# Side-chain swaps in a minibinder against a glutaredoxin domain

The target is a glutaredoxin domain-containing protein from Bacillota, and the sequence used here may be just one domain of it. Its binding site combines a largely hydrophobic helical surface with neighbouring loops that offer nonpolar side chains and exposed backbone.

Target sequence: MINKKVVFGSSMCPDCIVMKNELDKRGIKYLYLDINENLANLKKFLIFRENSAFDFAKKNGSIGIPAMVINDGEKIIFSIEEFDKLF

The starting binder is a helical protein of 93 residues: GEAERRELARRLREALREMKRDVRELARGDEELQRFARHLARLESPAFIMVALHAKFPGFARVMSEADNTAELVEGAERFQRSLRRAARRKAR

A model of the two together, with the target as the first chain:
Amino acid sequence: MINKKVVFGSSMCPDCIVMKNELDKRGIKYLYLDINENLANLKKFLIFRENSAFDFAKKNGSIGIPAMVINDGEKIIFSIEEFDKLF
Amino acid sequence: GEAERRELARRLREALREMKRDVRELARGDEELQRFARHLARLESPAFIMVALHAKFPGFARVMSEADNTAELVEGAERFQRSLRRAARRKAR
């Protein structure tokens, strides 16, 4: 079972940089979409942000990045620690 | 080209800056909206500001949904900003 992994992040987000570096260090394949870089990335993120996984971000007013969307939204995680539980 | 892209970015930043001011004015006497206004004021990234506005204002969410490119986004953001300013001025009376 190959898990498709898309990470939404920003170069202005320290936690996003940390997750990206850890994934790169581990040789894990993923697609990185910077939401500051272009409108298409931001619009894709906002569609996934409707998912209930983002309820914590909506309640506390945070952006909700980094967000790793696995298999087109079957699972959404927000930290490398959560990633370790899945893989 | 490059000059057009820079001009669109400047217009977007200005519209978003103006919206921060409009929301602050609209929030007078509304504690929940005041908390949102303070949160919005701390955001420096255009994308972060737009995520917050998208979540708070259905009208802005429609602007983003309808825009197929940056020019359309900027035009829509400027229209939405003008509507916020009108609402803030009505409340101030």

All structures and binding changes described here come from a computational model, and none has been measured.

At the start, binder helix 3 lays A47, F48, M50, V51 and H54 across a target surface that includes I35, L42, L46 and I63. Binder M64 rests against target L42 and L46, and backbone hydrogen bonds link binder M64, S65 and A67 to target K43. Each candidate makes its swaps in the baseline, meaning the best binder so far, and is compared with it.

## S45R, V51I, S65A and A67Y

In this variant, the binder's predicted hold on the target is far weaker. Binder R45 stays against target M12 but loses serine's hydrogen bond to target N36, and binder A65 gives up the bond to target K43. Binder I51 gains target L42, while binder F48 slips away from target S10 and I65. The interface seems to shift, though no single swap can be blamed.

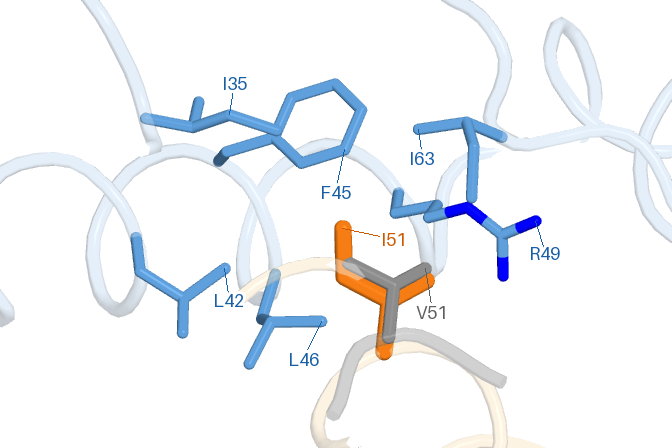
V51I beside target L42, F45, L46 and I63, with the old side chain gray, the new one orange and target residues blue. The close-ups each come from a single predicted structure, whose polar contacts are dashed; the description keeps to bonds found in a majority of the models.

## A47F and N69I

Our model suggests that A47F with N69I severely hinders recognition of the target. In the baseline, binder A47 fits against target I35 and N36, while binder N69 only grazes target L39. The candidate cannot be placed reliably, perhaps because a phenyl ring overfills the space around alanine's methyl group.

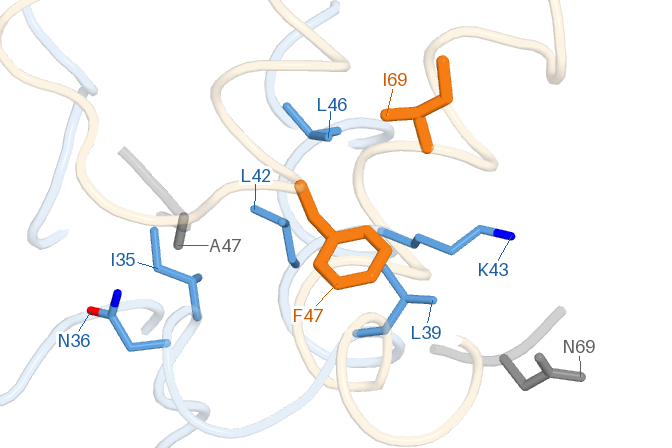
A47F and N69I, laid onto the baseline's pose, near target I35, N36 and L39.

## A47T and M50A

This candidate's computed binding falls far below the baseline's. Binder T47 adds contact with target L42 and a hydrogen bond to target N36, but binder S45 loses its own bond to that asparagine. Shortening binder M50 also removes its packing against target L42. A new hydrogen bond may gain little when it displaces an existing one.

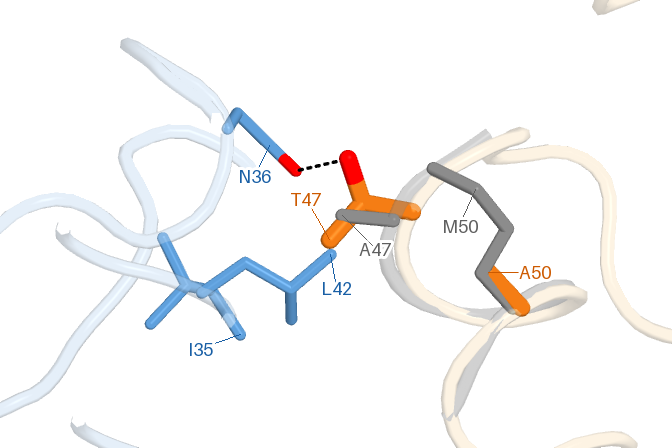
A47T and M50A with target I35, N36 and L42.

## S45L, F48M, M50L and H54V

With these swaps introduced, predicted affinity falls sharply. All four change interface residues, including binder F48, whose ring lies among target S10, I35, I63 and I65. The model finds no dependable arrangement for the complex, so the loss cannot be traced to a particular contact.

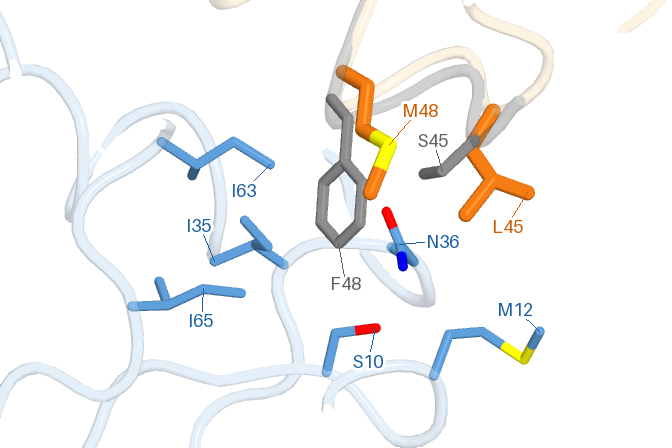
F48M and S45L among target M12, I35, N36, I63 and I65.

## A47L and M64D

A47L with M64D greatly weakens modelled binding, and the binder's position becomes uncertain. Leucine adds bulk beside target I35 and N36, while aspartate puts a charge where methionine covers target L42 and L46. Burying a charge against leucines is generally costly, but either swap could be responsible.

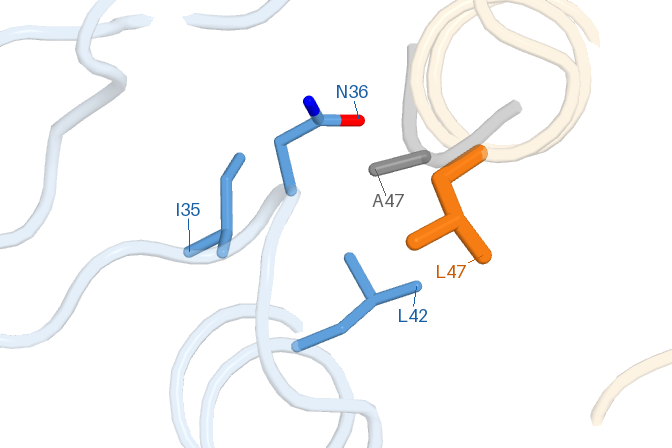
A47L next to target I35, N36 and L42.

## M64Y

In the M64Y variant, the binder's hold is predicted to be far weaker. No convincing complex emerges, and here the cause is a single swap. Methionine's flexible chain probably follows the surface of target L42 and L46 in a way that a rigid ring with a polar tip cannot.

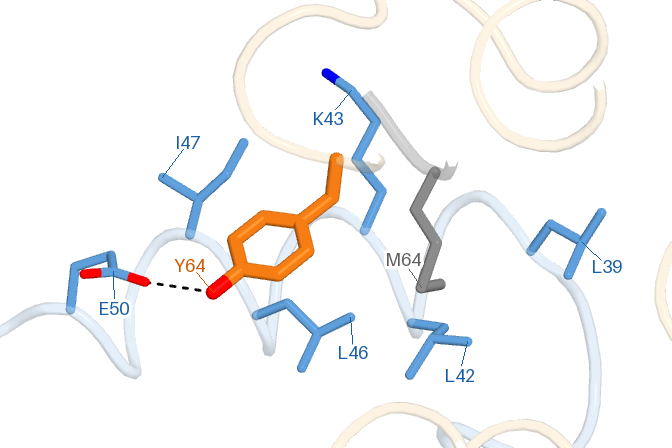
M64Y facing target L39, L42, K43 and L46.

## A47W, A55Y, M64L and L73Y

The model suggests that these swaps strongly hinder recognition. Large aromatics replace binder A47 beside target N36, binder A55 near target R49, and binder L73 against target L39, while binder M64 becomes branched. Crowding is plausible, although there is no trustworthy structure in which to check it.

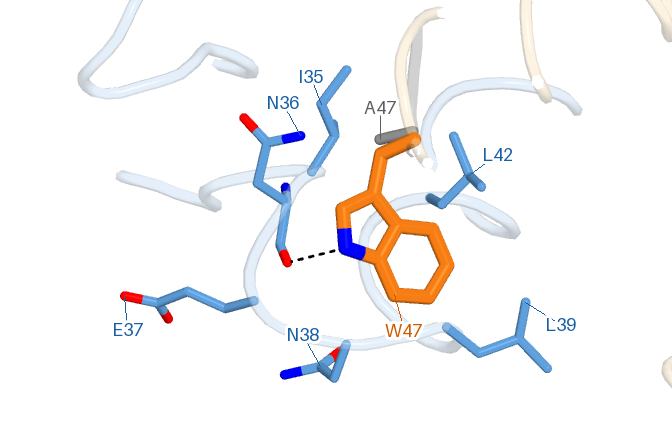
A47W near target I35, N36, L39 and L42.

## A47D and M50L

This variant's predicted binding underperforms the baseline by a wide margin, and its placement is unresolved. Aspartate may be hard to strip of water beside target I35, and leucine may not reach target L42 as methionine does. Every replacement of binder A47 so far accompanies a loss, though always alongside other swaps.

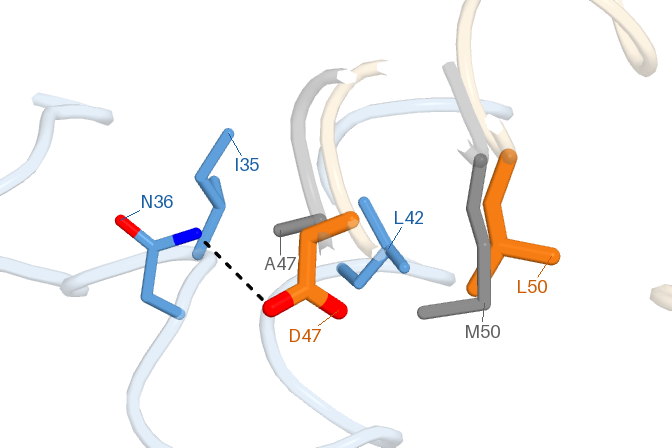
A47D and M50L beside target I35, N36 and L42.

## L43Y and L73V

With L43Y and L73V introduced, computed affinity rises. Binder L43 has no lasting target contact, whereas tyrosine there lies against target I63 and hydrogen-bonds to the backbone of target G61. Binder V73 keeps the contact with target L39, and binder A47 gains target L42.

Tyrosine looks like the main contributor, since its ring and hydroxyl suit a loop offering both a nonpolar side chain and accessible backbone. The swaps are not tested separately, however, and both enter the baseline.

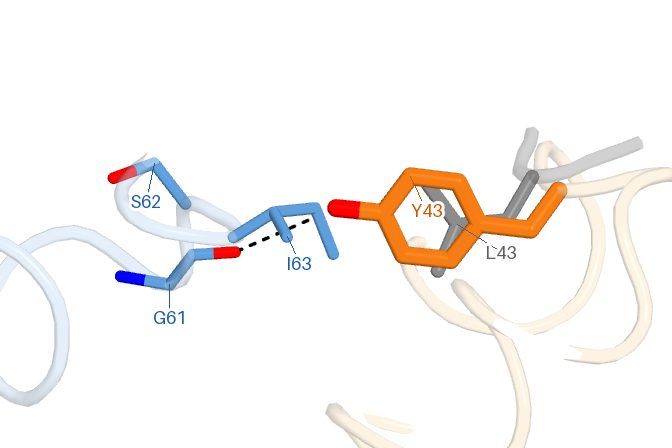
L43Y alongside target G61, S62 and I63.

## H54I

H54I greatly weakens predicted binding. Binder H54 leans on target L46, so a hydrophobic replacement might seem suitable, yet isoleucine leaves the complex poorly defined. Histidine's flat shape or its polarity may supply something that the contact alone does not reveal.

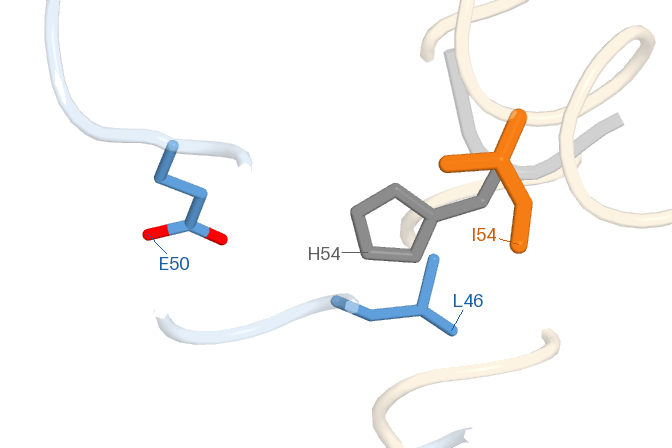
H54I with target L46 and E50.

## T70M

In the T70M variant, the binder's modelled hold is essentially unchanged. Threonine sits against target L39, while methionine only brushes it. Binder H39 also loses its hydrogen bond to target G61, and binder M50 leaves target L42, at little apparent cost. The baseline keeps T70.

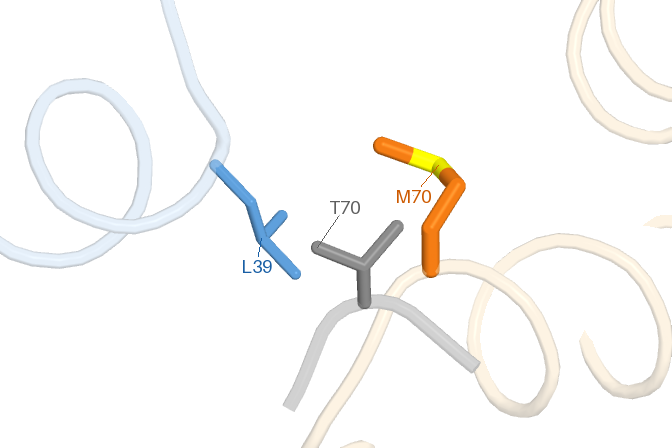
T70M beside target L39.

## H39R, V51A, V73L and K91A

Our model suggests that this combination badly impairs recognition. Binder V51 touches target F45, R49 and I63, but alanine reaches only the isoleucine. Binder R39 still bonds to target G61, binder L73 still meets target L39, and binder position 91 makes no lasting contact. Lost packing at binder position 51 is the likeliest explanation, though it is not isolated.

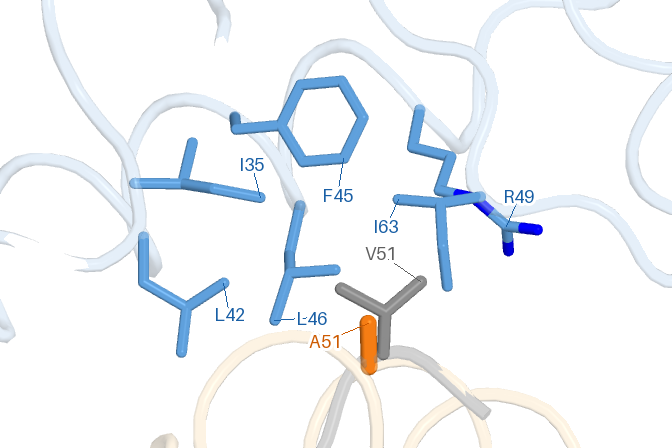
V51A among target F45, L46, R49 and I63.

## H54L

The H54L variant's computed binding trails the baseline's by far. As with isoleucine, no reliable complex remains once the histidine against target L46 is replaced. Two differently branched side chains give the same result, suggesting that aliphatic bulk cannot substitute for this polar ring.

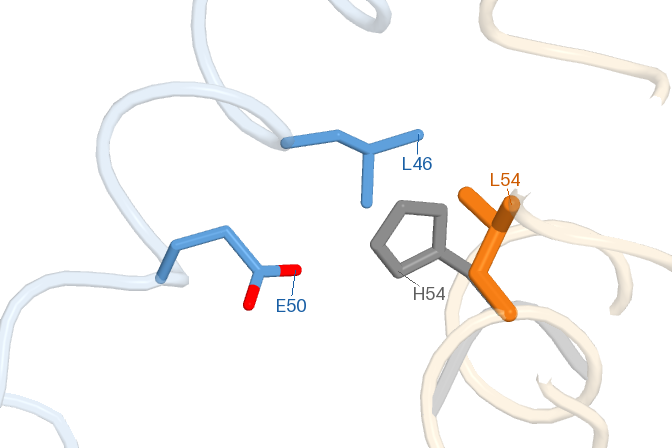
H54L, laid onto the baseline's pose, near target L46 and E50.

## A52L

With A52L introduced, predicted affinity rises. Binder A52 makes no consistent contact, but leucine extends to target I63, which binder Y43, F48 and V51 also touch. The longer side chain probably fills spare room around that isoleucine and buries more nonpolar surface. L52 joins the baseline.

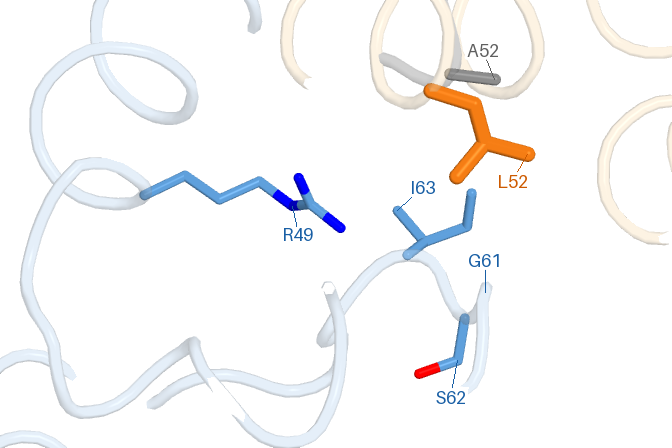
A52L near target R49, G61 and I63.

## Y43F and N69Y

Y43F with N69Y is predicted to weaken binding greatly, and the model cannot settle on a placement. Phenylalanine lacks the hydroxyl that presumably links binder Y43 to the backbone of target G61. That loss may matter, but so may the new bulk at binder position 69, on the fringe of target L39.

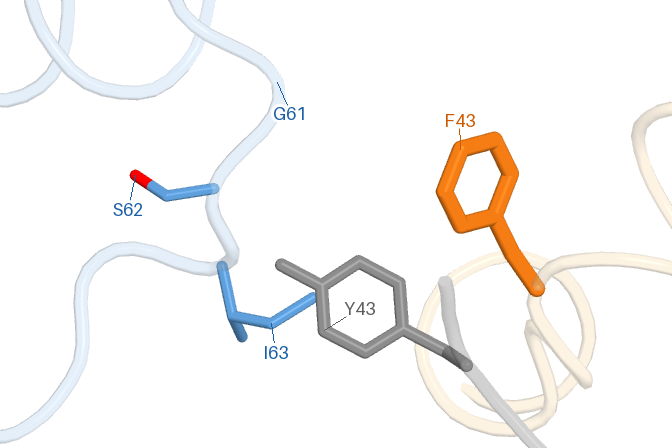
Y43F, laid onto the baseline's pose, beside target G61, S62 and I63.

## H39G and T70M

In this variant, the binder's expected hold stays about the same. Glycine removes the contact between binder H39 and target G61, and binder position 70 only skims target L39 with either side chain. The histidine therefore appears dispensable in this setting. Neither swap is carried forward.

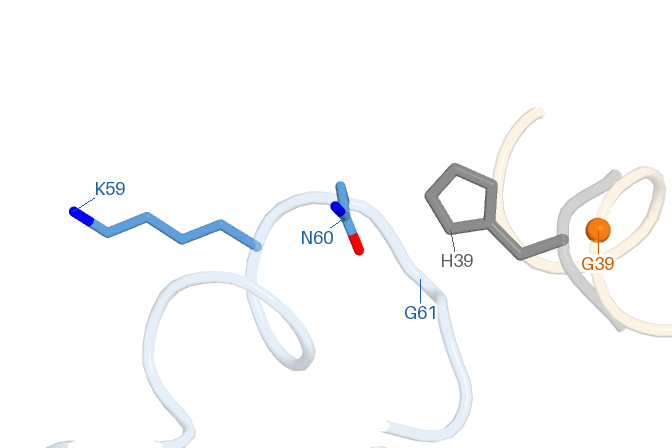
H39G opposite target K59, N60 and G61.

## V51Q and A67D

The model suggests that V51Q with A67D severely hinders recognition, and it offers no credible bound arrangement. Glutamine brings a polar amide to where valine nestles among target F45, L46, R49 and I63, possibly without hydrogen-bond partners. Aspartate could also disturb the binder loop that bonds to target K43.

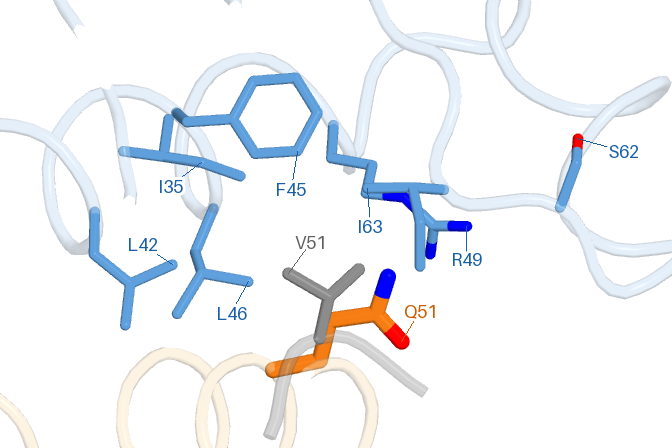
V51Q, laid onto the baseline's pose, among target F45, L46, R49 and I63.

## E31P, R35E, S65R and T70M

This candidate's predicted binding outperforms the baseline's. Binder R65 makes a backbone hydrogen bond to target K43, which the baseline's S65 hardly reaches, and binder M70 now settles against target L39. Binder E35 comes just within reach of target K59, where opposite charges may help, while binder P31 has no regular target contact.

T70M alone makes little difference in an earlier baseline, so the gain may depend on the other swaps or on the combination. All four are kept.

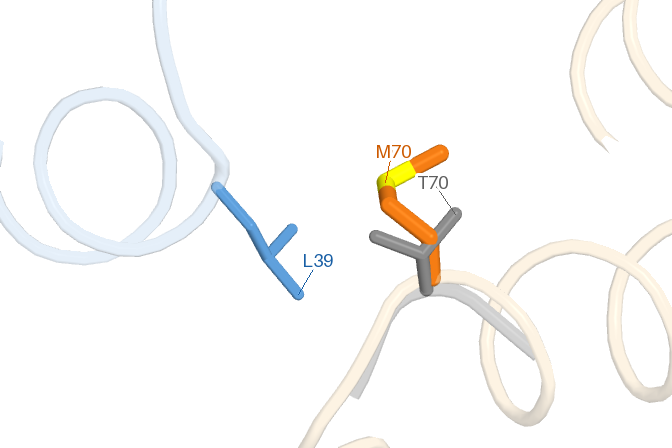
T70M shown with target L39.

## A47N, L52V, H54F and M64F

With these swaps introduced, computed affinity falls steeply. Binder F64 spreads onto target L39 and K43, binder N47 bonds to the backbone of target I35, and binder F54 retains target L46. However, binder V52 largely withdraws from target I63, binder V51 loses target F45, and binder R42 and Y43 lose their hydrogen bonds to target G61. The added contacts seem to come at the expense of the grip on that target loop, and the baseline stands.

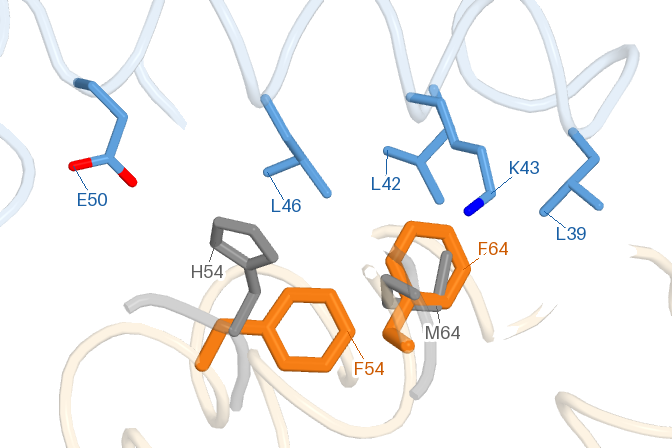
M64F and H54F with target L39, L42, K43 and L46.

## The resulting design

The best design carries E31P, R35E, L43Y, A52L, S65R, T70M and L73V. Its interface is modelled with confidence, and its predicted binding is far better than that of the start.

Its sequence: GEAERRELARRLREALREMKRDVRELARGDPELQEFARHLARYESPAFIMVLLHAKFPGFARVMREADNMAEVVEGAERFQRSLRRAARRKAR

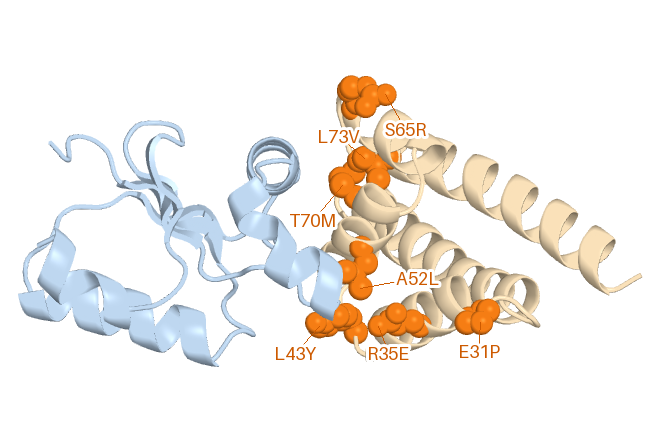
The whole complex, with the target pale blue, the binder pale orange and side chains that differ from the start as orange spheres.

## What this target wants from a binder

The predictions favor a closely fitted hydrophobic centre. Binder F48 supplies an aromatic ring among target M12, I35, I63 and I65, binder V51 a compact nonpolar group against target F45, L46 and I63, and binder L52 the length to reach target I63. Single swaps support leucine over alanine at binder position 52, histidine over isoleucine or leucine at 54, and methionine over tyrosine at 64.

Around that centre, the favored design relies on hydrogen bonds. Binder R42 and Y43 engage the backbone of target G61, binder S45 bonds to target N36, and the binder backbone at positions 64, 65 and 67 holds target K43. Nonpolar M70 and V73 of the binder cover target L39.

The predictions discourage enlarging binder A47, shrinking binder V51 or making it polar, and placing charge against the target's leucines, although these lessons rest on combined swaps. They favor extra bulk where it reaches the target while leaving the existing packing and hydrogen bonds in place.